Designing a minibinder against anthranilate 1,2-dioxygenase

The target is anthranilate 1,2-dioxygenase from Alcaligenaceae: MQTTIRTSSSPAVGEDVQAAIGRLMADYAHALDDDDLESWPDFFTDDGSYRLTTRENVAAGLPVGIIHCEGRGMLRDRVAALRTANIFEPHCYTHVLGPSRIAVVGDGSWRVRSNFSVYRTFETGESRLYGVGKYLDIVHAQGDGPRLRERVVVLDSRCVDVLTVIPL

The starting minibinder, which serves as the first reference: MTKLERMAALAKRIAGGNPKLIEVVDRLTNFYRERGKPDYQEFIQIFAYAYVQEYGRLISPADMQEMEKVMNEPEN

This is the structural model for those sequences.
């Protein structure tokens, strides 16, 4: 019998739930890294939300650099705007995800916190850190698998500026 | 001039004649005009990203502040 590493501060989360959330996180990251932006809204519930912010902006109360989408419609609108602007650049993005901390919220939902980093590799072959931070997620069970009800991307302010237009 | 047209004109001035940036502004302006609900924060973010790709530097704080002022104006 596998021993859970979680303590008495949170209810235990089963391995099948951990695996399903892990697949959600991985599939999301691979879709973005593969430039499959059109699938991005489908990782969310119909009412799902996405917000990008920085630790510094949160502390200062500054709205600059905040991306906010409420519902799949706005997520699709964001993808359409990016494709229309045709802000093409030759590059590769690679997400590297840390293990998730998962807590039961109830009602088929979990609060999920994950570390992430994204590297950008240029045509020269040089790779640079593009962003690093935390995903603060609410994940909700759906009939065909878990979906994001909420994703808040909190970036380290030293790595993030107005340059972050692509979903992370 | 509509708010969208004011934002577009300002962004073109900031673009400084760069043809790729002017094209981005034109494409976004047409996209938002057709949609009927411009997202000015999104406009600024996409334009600023393209600006760095073309010039290798950030939009000046003064120019960014002007764009934010237009974003905060009423639509009419």
């Amino acid at each position: 019998m596998q021993t859970t590493i979680r303590t008495s501060s949170s209810p235990a989360v089963g391995e099948d739930v951990q695996a399903a959330i892990g697949r959600l996180m991985a599939d999301y990251a691979h879709a973005l890294d593969d430039d499959d932006l059109e699938s991005w809204p489908d990782f969310f519930t119909d009412d799902g939300s996405y917000r990008l912010t920085t630790r510094e902006n949160v502390a200062a109360g500054l709205p600059v650099g905040i991306i906010h989408c409420e519902g799949r419609g706005m997520l699709r609108d964001r993808v359409a705007a990016l494709r229309t602007a045709n802000i093409f650049e030759p590059h590769c993005y690679t997400h590297v995800l840390g293990p998730s901390r998962i807590a039961v919220v109830g009602d088929g939902s979990w609060r999920v916190r994950s570390n992430f980093s994204v590297y950008r590799t240029f045509e020269t072959g040089e790779s640079r850190l593009y962003g690093v931070g935390k995903y603060l997620d609410i994940v909700h069970a759906q009939g065909d698998g878990p979906r994001l009800r909420e994703r808040v991307v909190v970036l380290d302010s030293r790595c993030v500026d107005v340059l972050t237009v692509i979903p992370l | 001039m509509t708010k969208l047209e004011r934002m577009a004109a300002l962004a073109k001035r900031i673009a400084g004649g760069n043809p790729k940036l002017i094209e981005v502004v034109d494409r976004l302006t047409n996209f938002y005009r057709e949609r009927g609900k411009p997202d000015y924060q999104e406009f600024i973010q996409i334009f600023a990203y393209a600006y760095v790709q073309e010039y290798g530097r950030l939009i000046s704080p003064a120019d960014m502040q002007e764009m934010e002022k237009v974003m905060n104006e009423p639509e009419n």

Every gain, loss and lack of change described here, like every structure, is computed rather than measured.

The first design makes the swap A62E in the binder's fourth helix, where Ala62 has no lasting contact with the target. The modelled interface is essentially unchanged. Glu62 also stays clear of the target, which probably explains why the added charge matters so little. The starting design remains the reference.

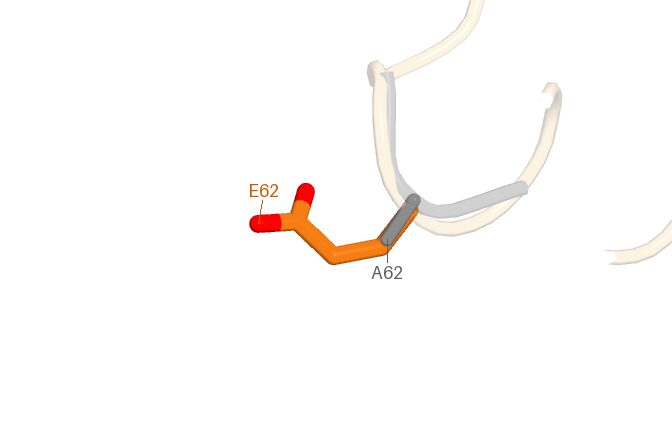
A62E is shown with the old side chain gray and the new one orange; target residues, blue in close-ups, are too distant to appear. Dashes in these pictures mark polar contacts in a single prediction; only those that persist from model to model count as bonds in the text.

Y32F removes the hydroxyl from Tyr32, a residue of the binder's second helix that only grazes target Ala81. The modelled interface deteriorates sharply. Phe32 has no steady partner on the target, binder Glu42 loses target Ala81, and binder Tyr49 and Val52 lose target Leu163. Such widespread effects suggest that the hydroxyl helps hold the binder in shape.

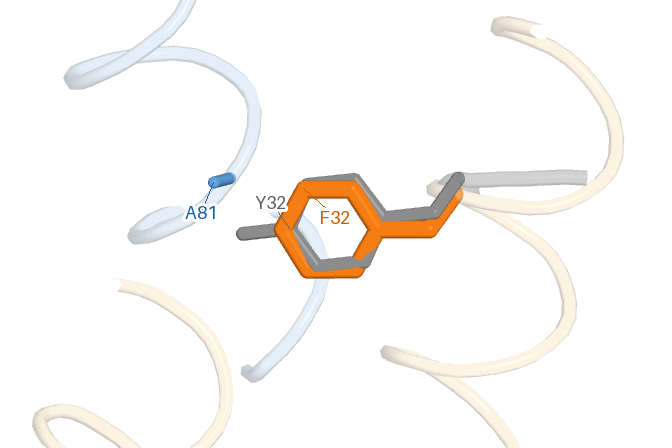
Y32F is shown beside target Ala81.

Leu58, in a binder loop, rests against target Leu163. With L58F, the modelled interface holds about level. The ring lies against target Asp161 instead, apparently trading one contact for another of similar worth, and the reference keeps its leucine.

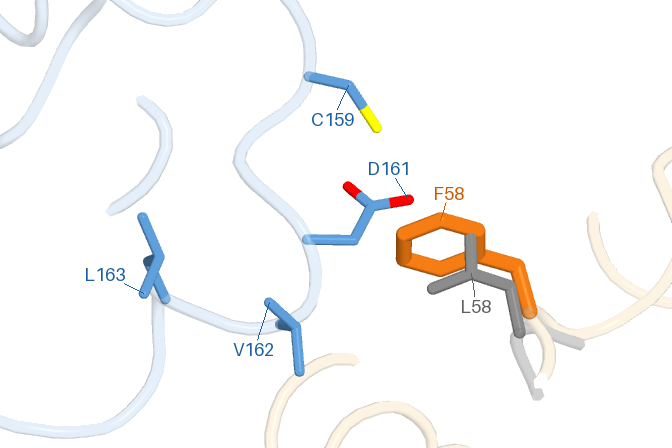
L58F is shown with target Cys159, Asp161, Val162 and Leu163.

I46V shortens Ile46, which projects from the binder's third helix toward target Ala81, Leu82 and Ile87. A large deterioration of the modelled interface follows, and the binder can no longer be placed with confidence. This nonpolar patch probably needs the full reach of isoleucine.

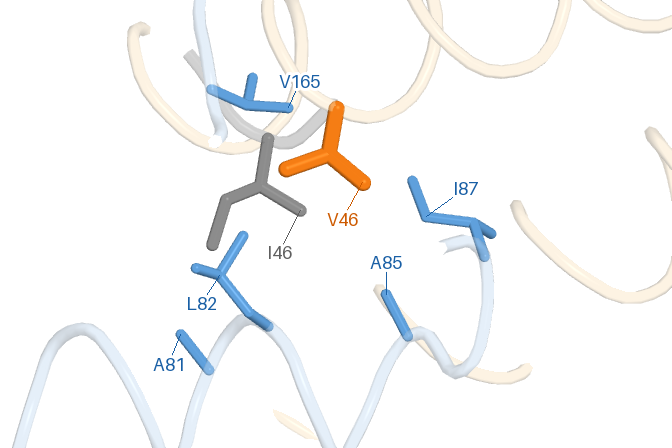
I46V is shown among target Ala81, Leu82, Ala85, Ile87 and Val165.

E42R reverses the charge of Glu42, a third-helix residue that lies against target Arg78 and Ala81 and forms a salt bridge with the former. The modelled interface deteriorates severely. No reliable binding geometry emerges, so the cause must be inferred: a long, positive side chain would be likely to crowd and repel Arg78.

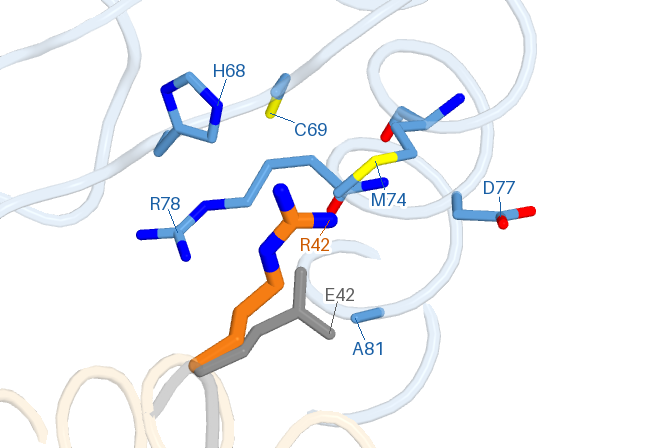
E42R is overlaid on the reference pose, near target Met74, Asp77, Arg78 and Ala81.

Further along that helix, A50Y enlarges Ala50, which just brushes target Ile87. Here the modelled interface deteriorates. Tyr50 meets target Ala85 and Asn86 and hydrogen-bonds to the latter, while binder Lys20 reaches target Phe88. Target Ile87, however, leaves binder Ile46 and Tyr49 and picks up binder Glu23 and Arg27. The new contacts seem not to repay the disturbed hydrophobic packing.

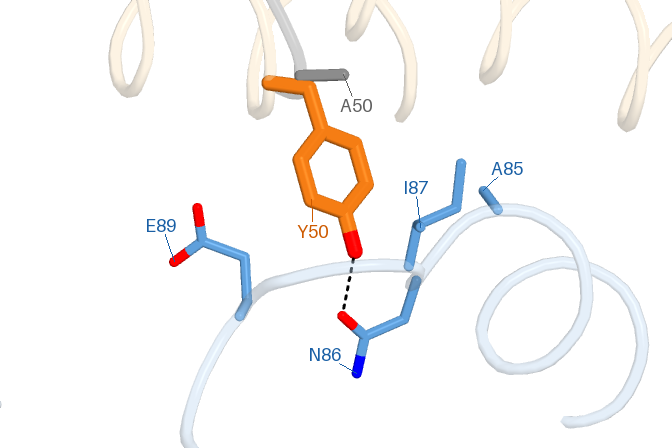
A50Y is shown with target Ala85, Asn86, Ile87 and Glu89.

Y49W puts a larger ring in place of third-helix Tyr49, which sits against target Ile87, Leu163 and Val165. The result is a deterioration of the modelled interface. Trp49 keeps Val165 but otherwise turns to target Phe88 and His91. Binder Ile46 loses target Ile87 and binder Val52 loses target Leu163, so the indole may be too bulky to fit without rearranging its neighbours.

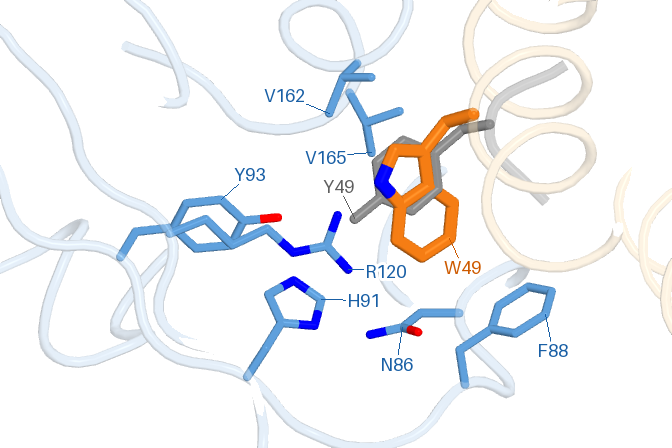
Y49W is shown with target residues including Phe88, His91, Arg120 and Val165.

V52K introduces a positive charge in the third helix, where Val52 touches target Leu163. The modelled interface improves. Lys52 retains that contact and adds a salt bridge to target Asp161, while binder Gln53 gains a hydrogen bond to the backbone of target Ile87. Lysine probably suits this spot because its hydrocarbon stem can cover the leucine while its tip reaches the acid. This design becomes the reference.

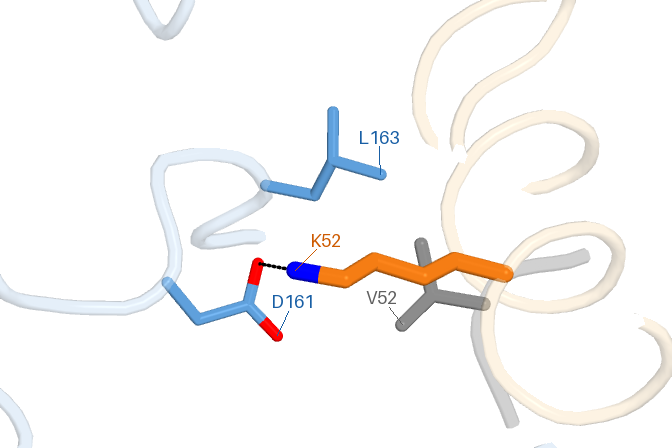
V52K is shown with target Asp161 and Leu163.

In the new reference, binder Tyr49 contacts target Ile87, Phe88, Leu163 and Val165 and hydrogen-bonds to target Arg120. When Y49M replaces it with a flexible chain, the modelled interface deteriorates. Met49 holds only Ile87 and Val165. Despite contacts gained elsewhere, methionine appears unable to replace the broad ring and its hydroxyl.

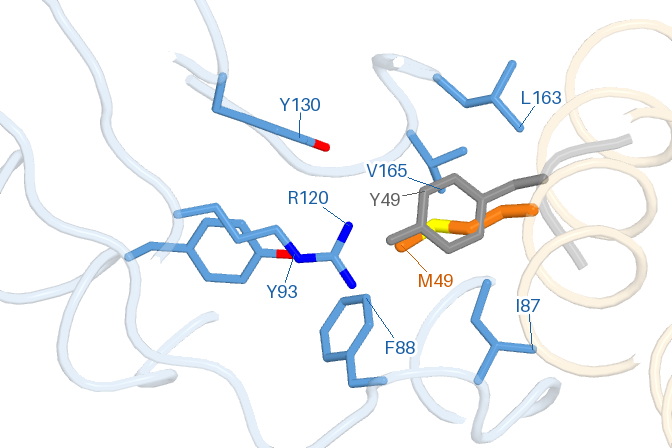
Y49M is shown with target residues including Ile87, Phe88, Arg120, Leu163 and Val165.

Y49D exchanges the same tyrosine, with its nonpolar contacts and bond to target Arg120, for a short acid. Again the modelled interface deteriorates. Asp49 forms a salt bridge with Arg120 and touches target Val165, but the binder shifts, and its Ile46 and Gln53 both let go of target Ile87. A charge pair seems a poor substitute for tyrosine's fit.

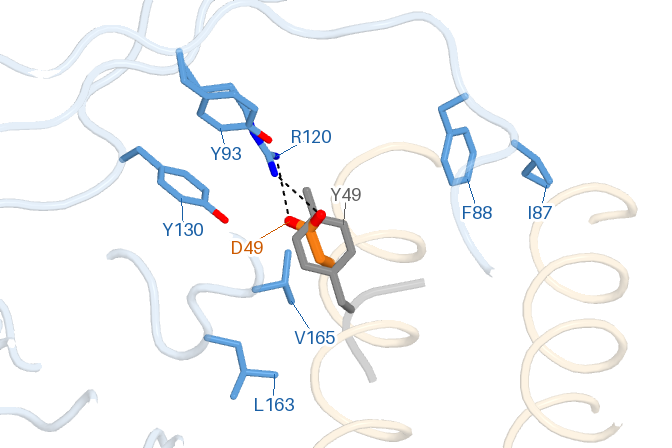
Y49D is shown with target residues including Ile87, Phe88, Arg120 and Val165.

I46K places lysine where binder Ile46 nestles against target Ala81, Leu82 and Ile87. The modelled interface deteriorates greatly, leaving no trustworthy placement of the binder. Burying a charge is probably costly, and together with the valine result this suggests that both shape and nonpolar character matter here.

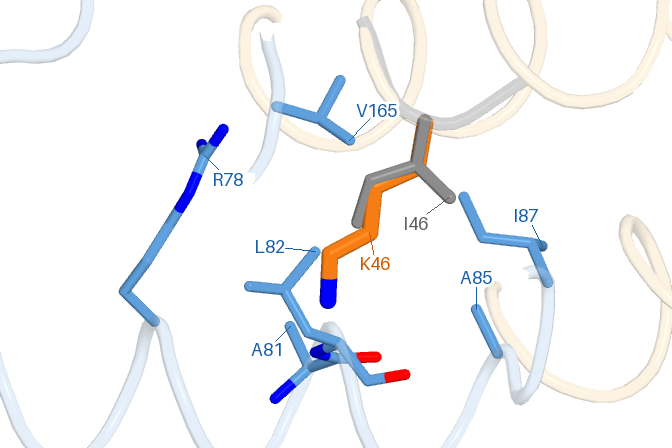
I46K is overlaid on the reference pose, near target Arg78, Ala81, Leu82 and Ile87.

On the binder's second helix, L28Q gives a polar side chain to a position that touches target Ala85. Little changes in the quality of the modelled interface. Gln28 keeps the contact and hydrogen-bonds to the Ala85 backbone, and binder Arg27 bonds to the backbones of target Thr84 and Ala85. These bonds may only offset the cost of stripping water from polar groups. The swap is not carried forward.

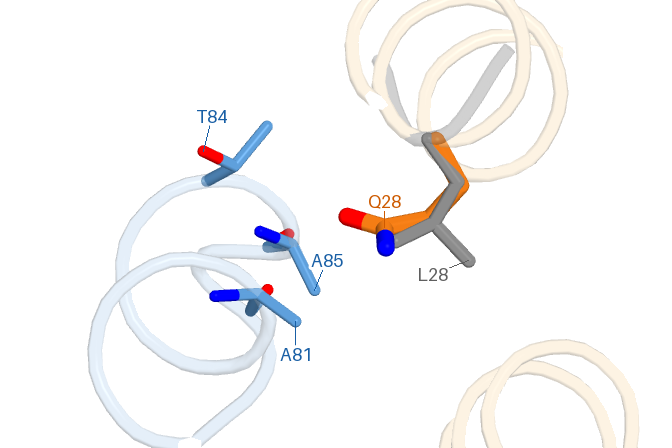
L28Q is shown with target Ala81, Thr84 and Ala85.

E42A trims binder Glu42, the neighbour of target Ala81 and salt-bridge partner of target Arg78, to a methyl side chain. This improves the modelled interface. Ala42 only skims Arg78, so the contacts do not explain the gain. Possibly the site favors a small residue over a long one of either charge. The reference now carries V52K/E42A.

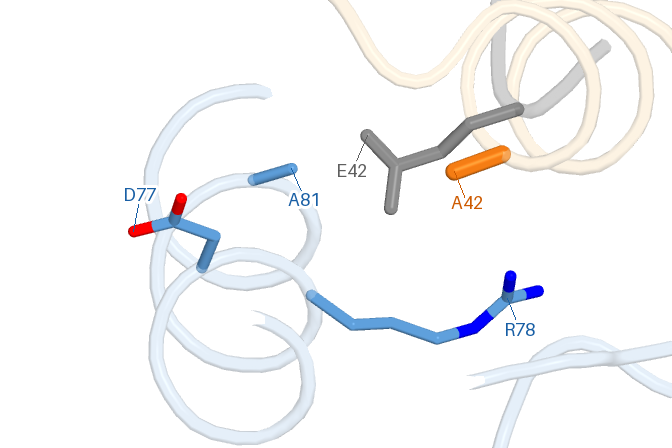
E42A is shown with target Asp77, Arg78 and Ala81.

Y32L returns to binder Tyr32 and its faint contact with target Ala81. The modelled interface deteriorates steeply, and Leu32 makes no lasting contact with the target. Leucine and phenylalanine both lack the hydroxyl, which fits a structural role for that group, although the interface contacts do not establish one.

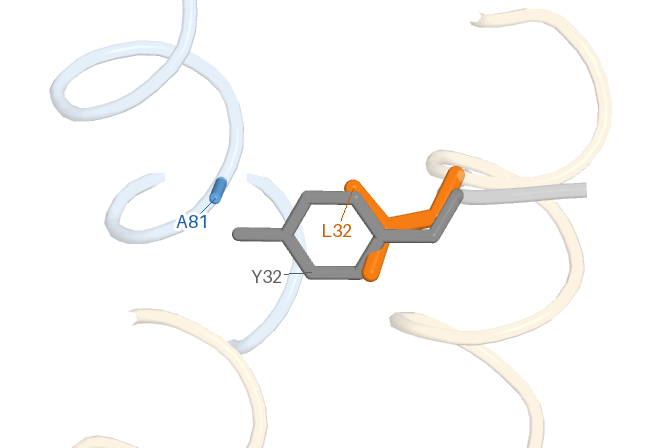
Y32L is shown beside target Ala81.

L58F is now made in the current reference, where loop residue Leu58 still leans on target Leu163. The modelled interface neither improves nor deteriorates appreciably. Phe58 merely grazes target Asp161, suggesting that this loop's contact contributes little. Leucine is retained.

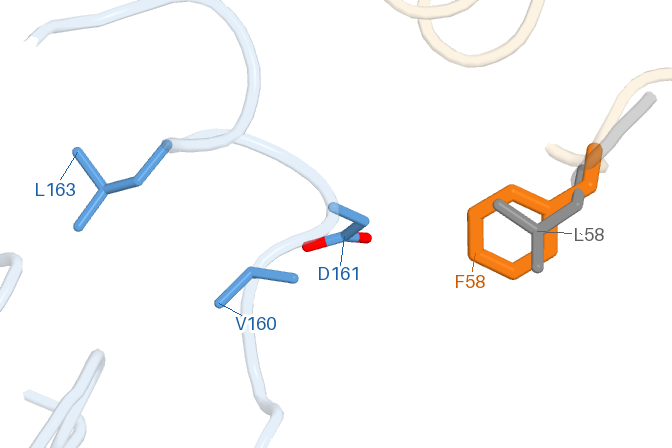
L58F is shown with target Val160, Asp161 and Leu163.

D39K reverses the charge of Asp39, in the loop before the binder's third helix, which lightly touches target Met74 and Arg78. The deterioration of the modelled interface is large. Lys39 settles against Met74, but it may be repelled by Arg78, or the loop may depend on aspartate for its shape.

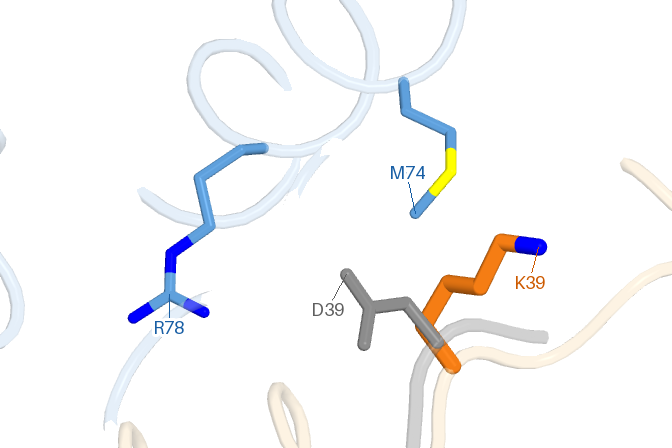
D39K is shown with target Met74 and Arg78.

V70I adds a carbon to Val70, a fourth-helix residue with no steady hold on the target. The modelled interface stays much as it was. Ile70 makes no lasting contact either, presumably being too far away, and the reference stands.

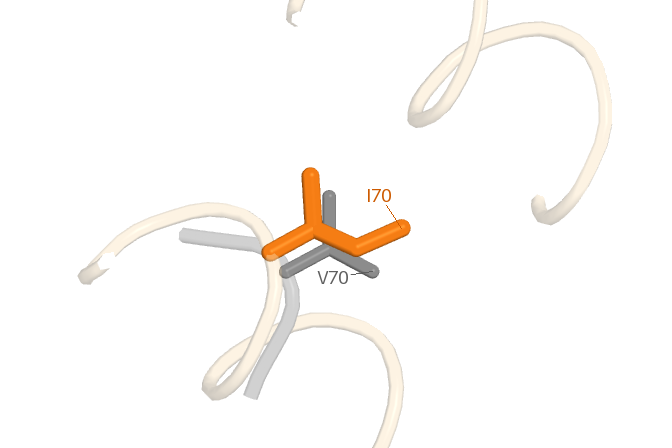
V70I is shown with no target residue near enough to draw.

F31Y adds a hydroxyl to second-helix Phe31, whose ring covers target Ala80, Ala81 and Thr84. The modelled interface comes out about even. Tyr31 preserves these contacts and hydrogen-bonds to target Asp77, but binder Asp39 now lies close to that same acid. Repulsion may cancel the benefit, and the swap is not kept.

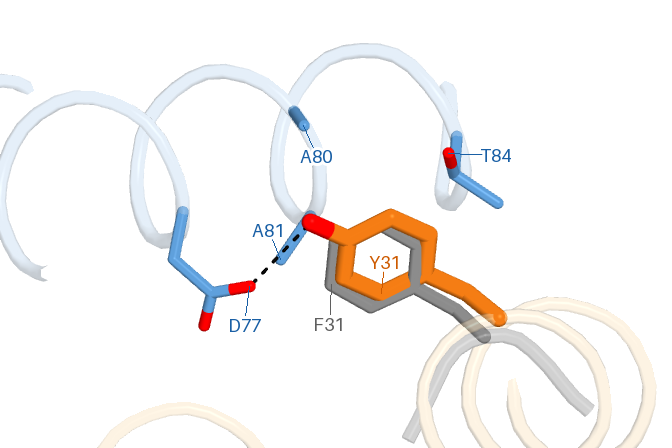
F31Y is shown with target Asp77, Ala80, Ala81 and Thr84.

The best design overall is V52K/E42A, whose modelled interface is confidently predicted and greatly improved over the start: MTKLERMAALAKRIAGGNPKLIEVVDRLTNFYRERGKPDYQAFIQIFAYAYKQEYGRLISPADMQEMEKVMNEPEN

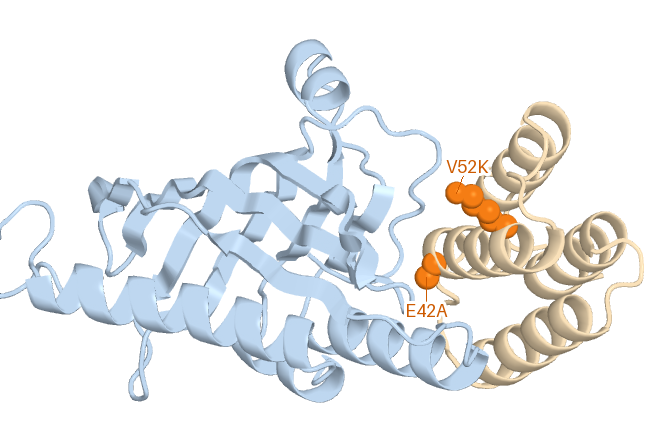
The final complex is shown with the target pale blue, the binder pale orange, and the side chains changed by V52K/E42A as orange spheres.

The predictions favor a binder whose third helix brings a closely fitted hydrophobic centre to this target. Binder position 46 prefers isoleucine against target Ala81, Leu82 and Ile87, and position 49 prefers tyrosine against target Ile87, Phe88, Leu163 and Val165. On the second helix, either phenylalanine or tyrosine at position 31 covers target Ala80, Ala81 and Thr84, and position 28 accepts leucine or glutamine. Around this centre, the models favor lysine at binder position 52 beside target Asp161 and a small residue at 42 beside target Arg78. Binder Arg35 pairs with target Asp77, and binder Gln41, Gln45 and Gln53 bond to the target backbone, though no swap tests their importance.

The predictions also favor keeping binder Tyr32 and Asp39, slight as their contacts are. They argue against positive side chains at 39 and 42, a shorter or charged residue at 46, and added bulk at 49 or 50 that draws target Ile87 away from binder Ile46, even when a new hydrogen bond comes with it.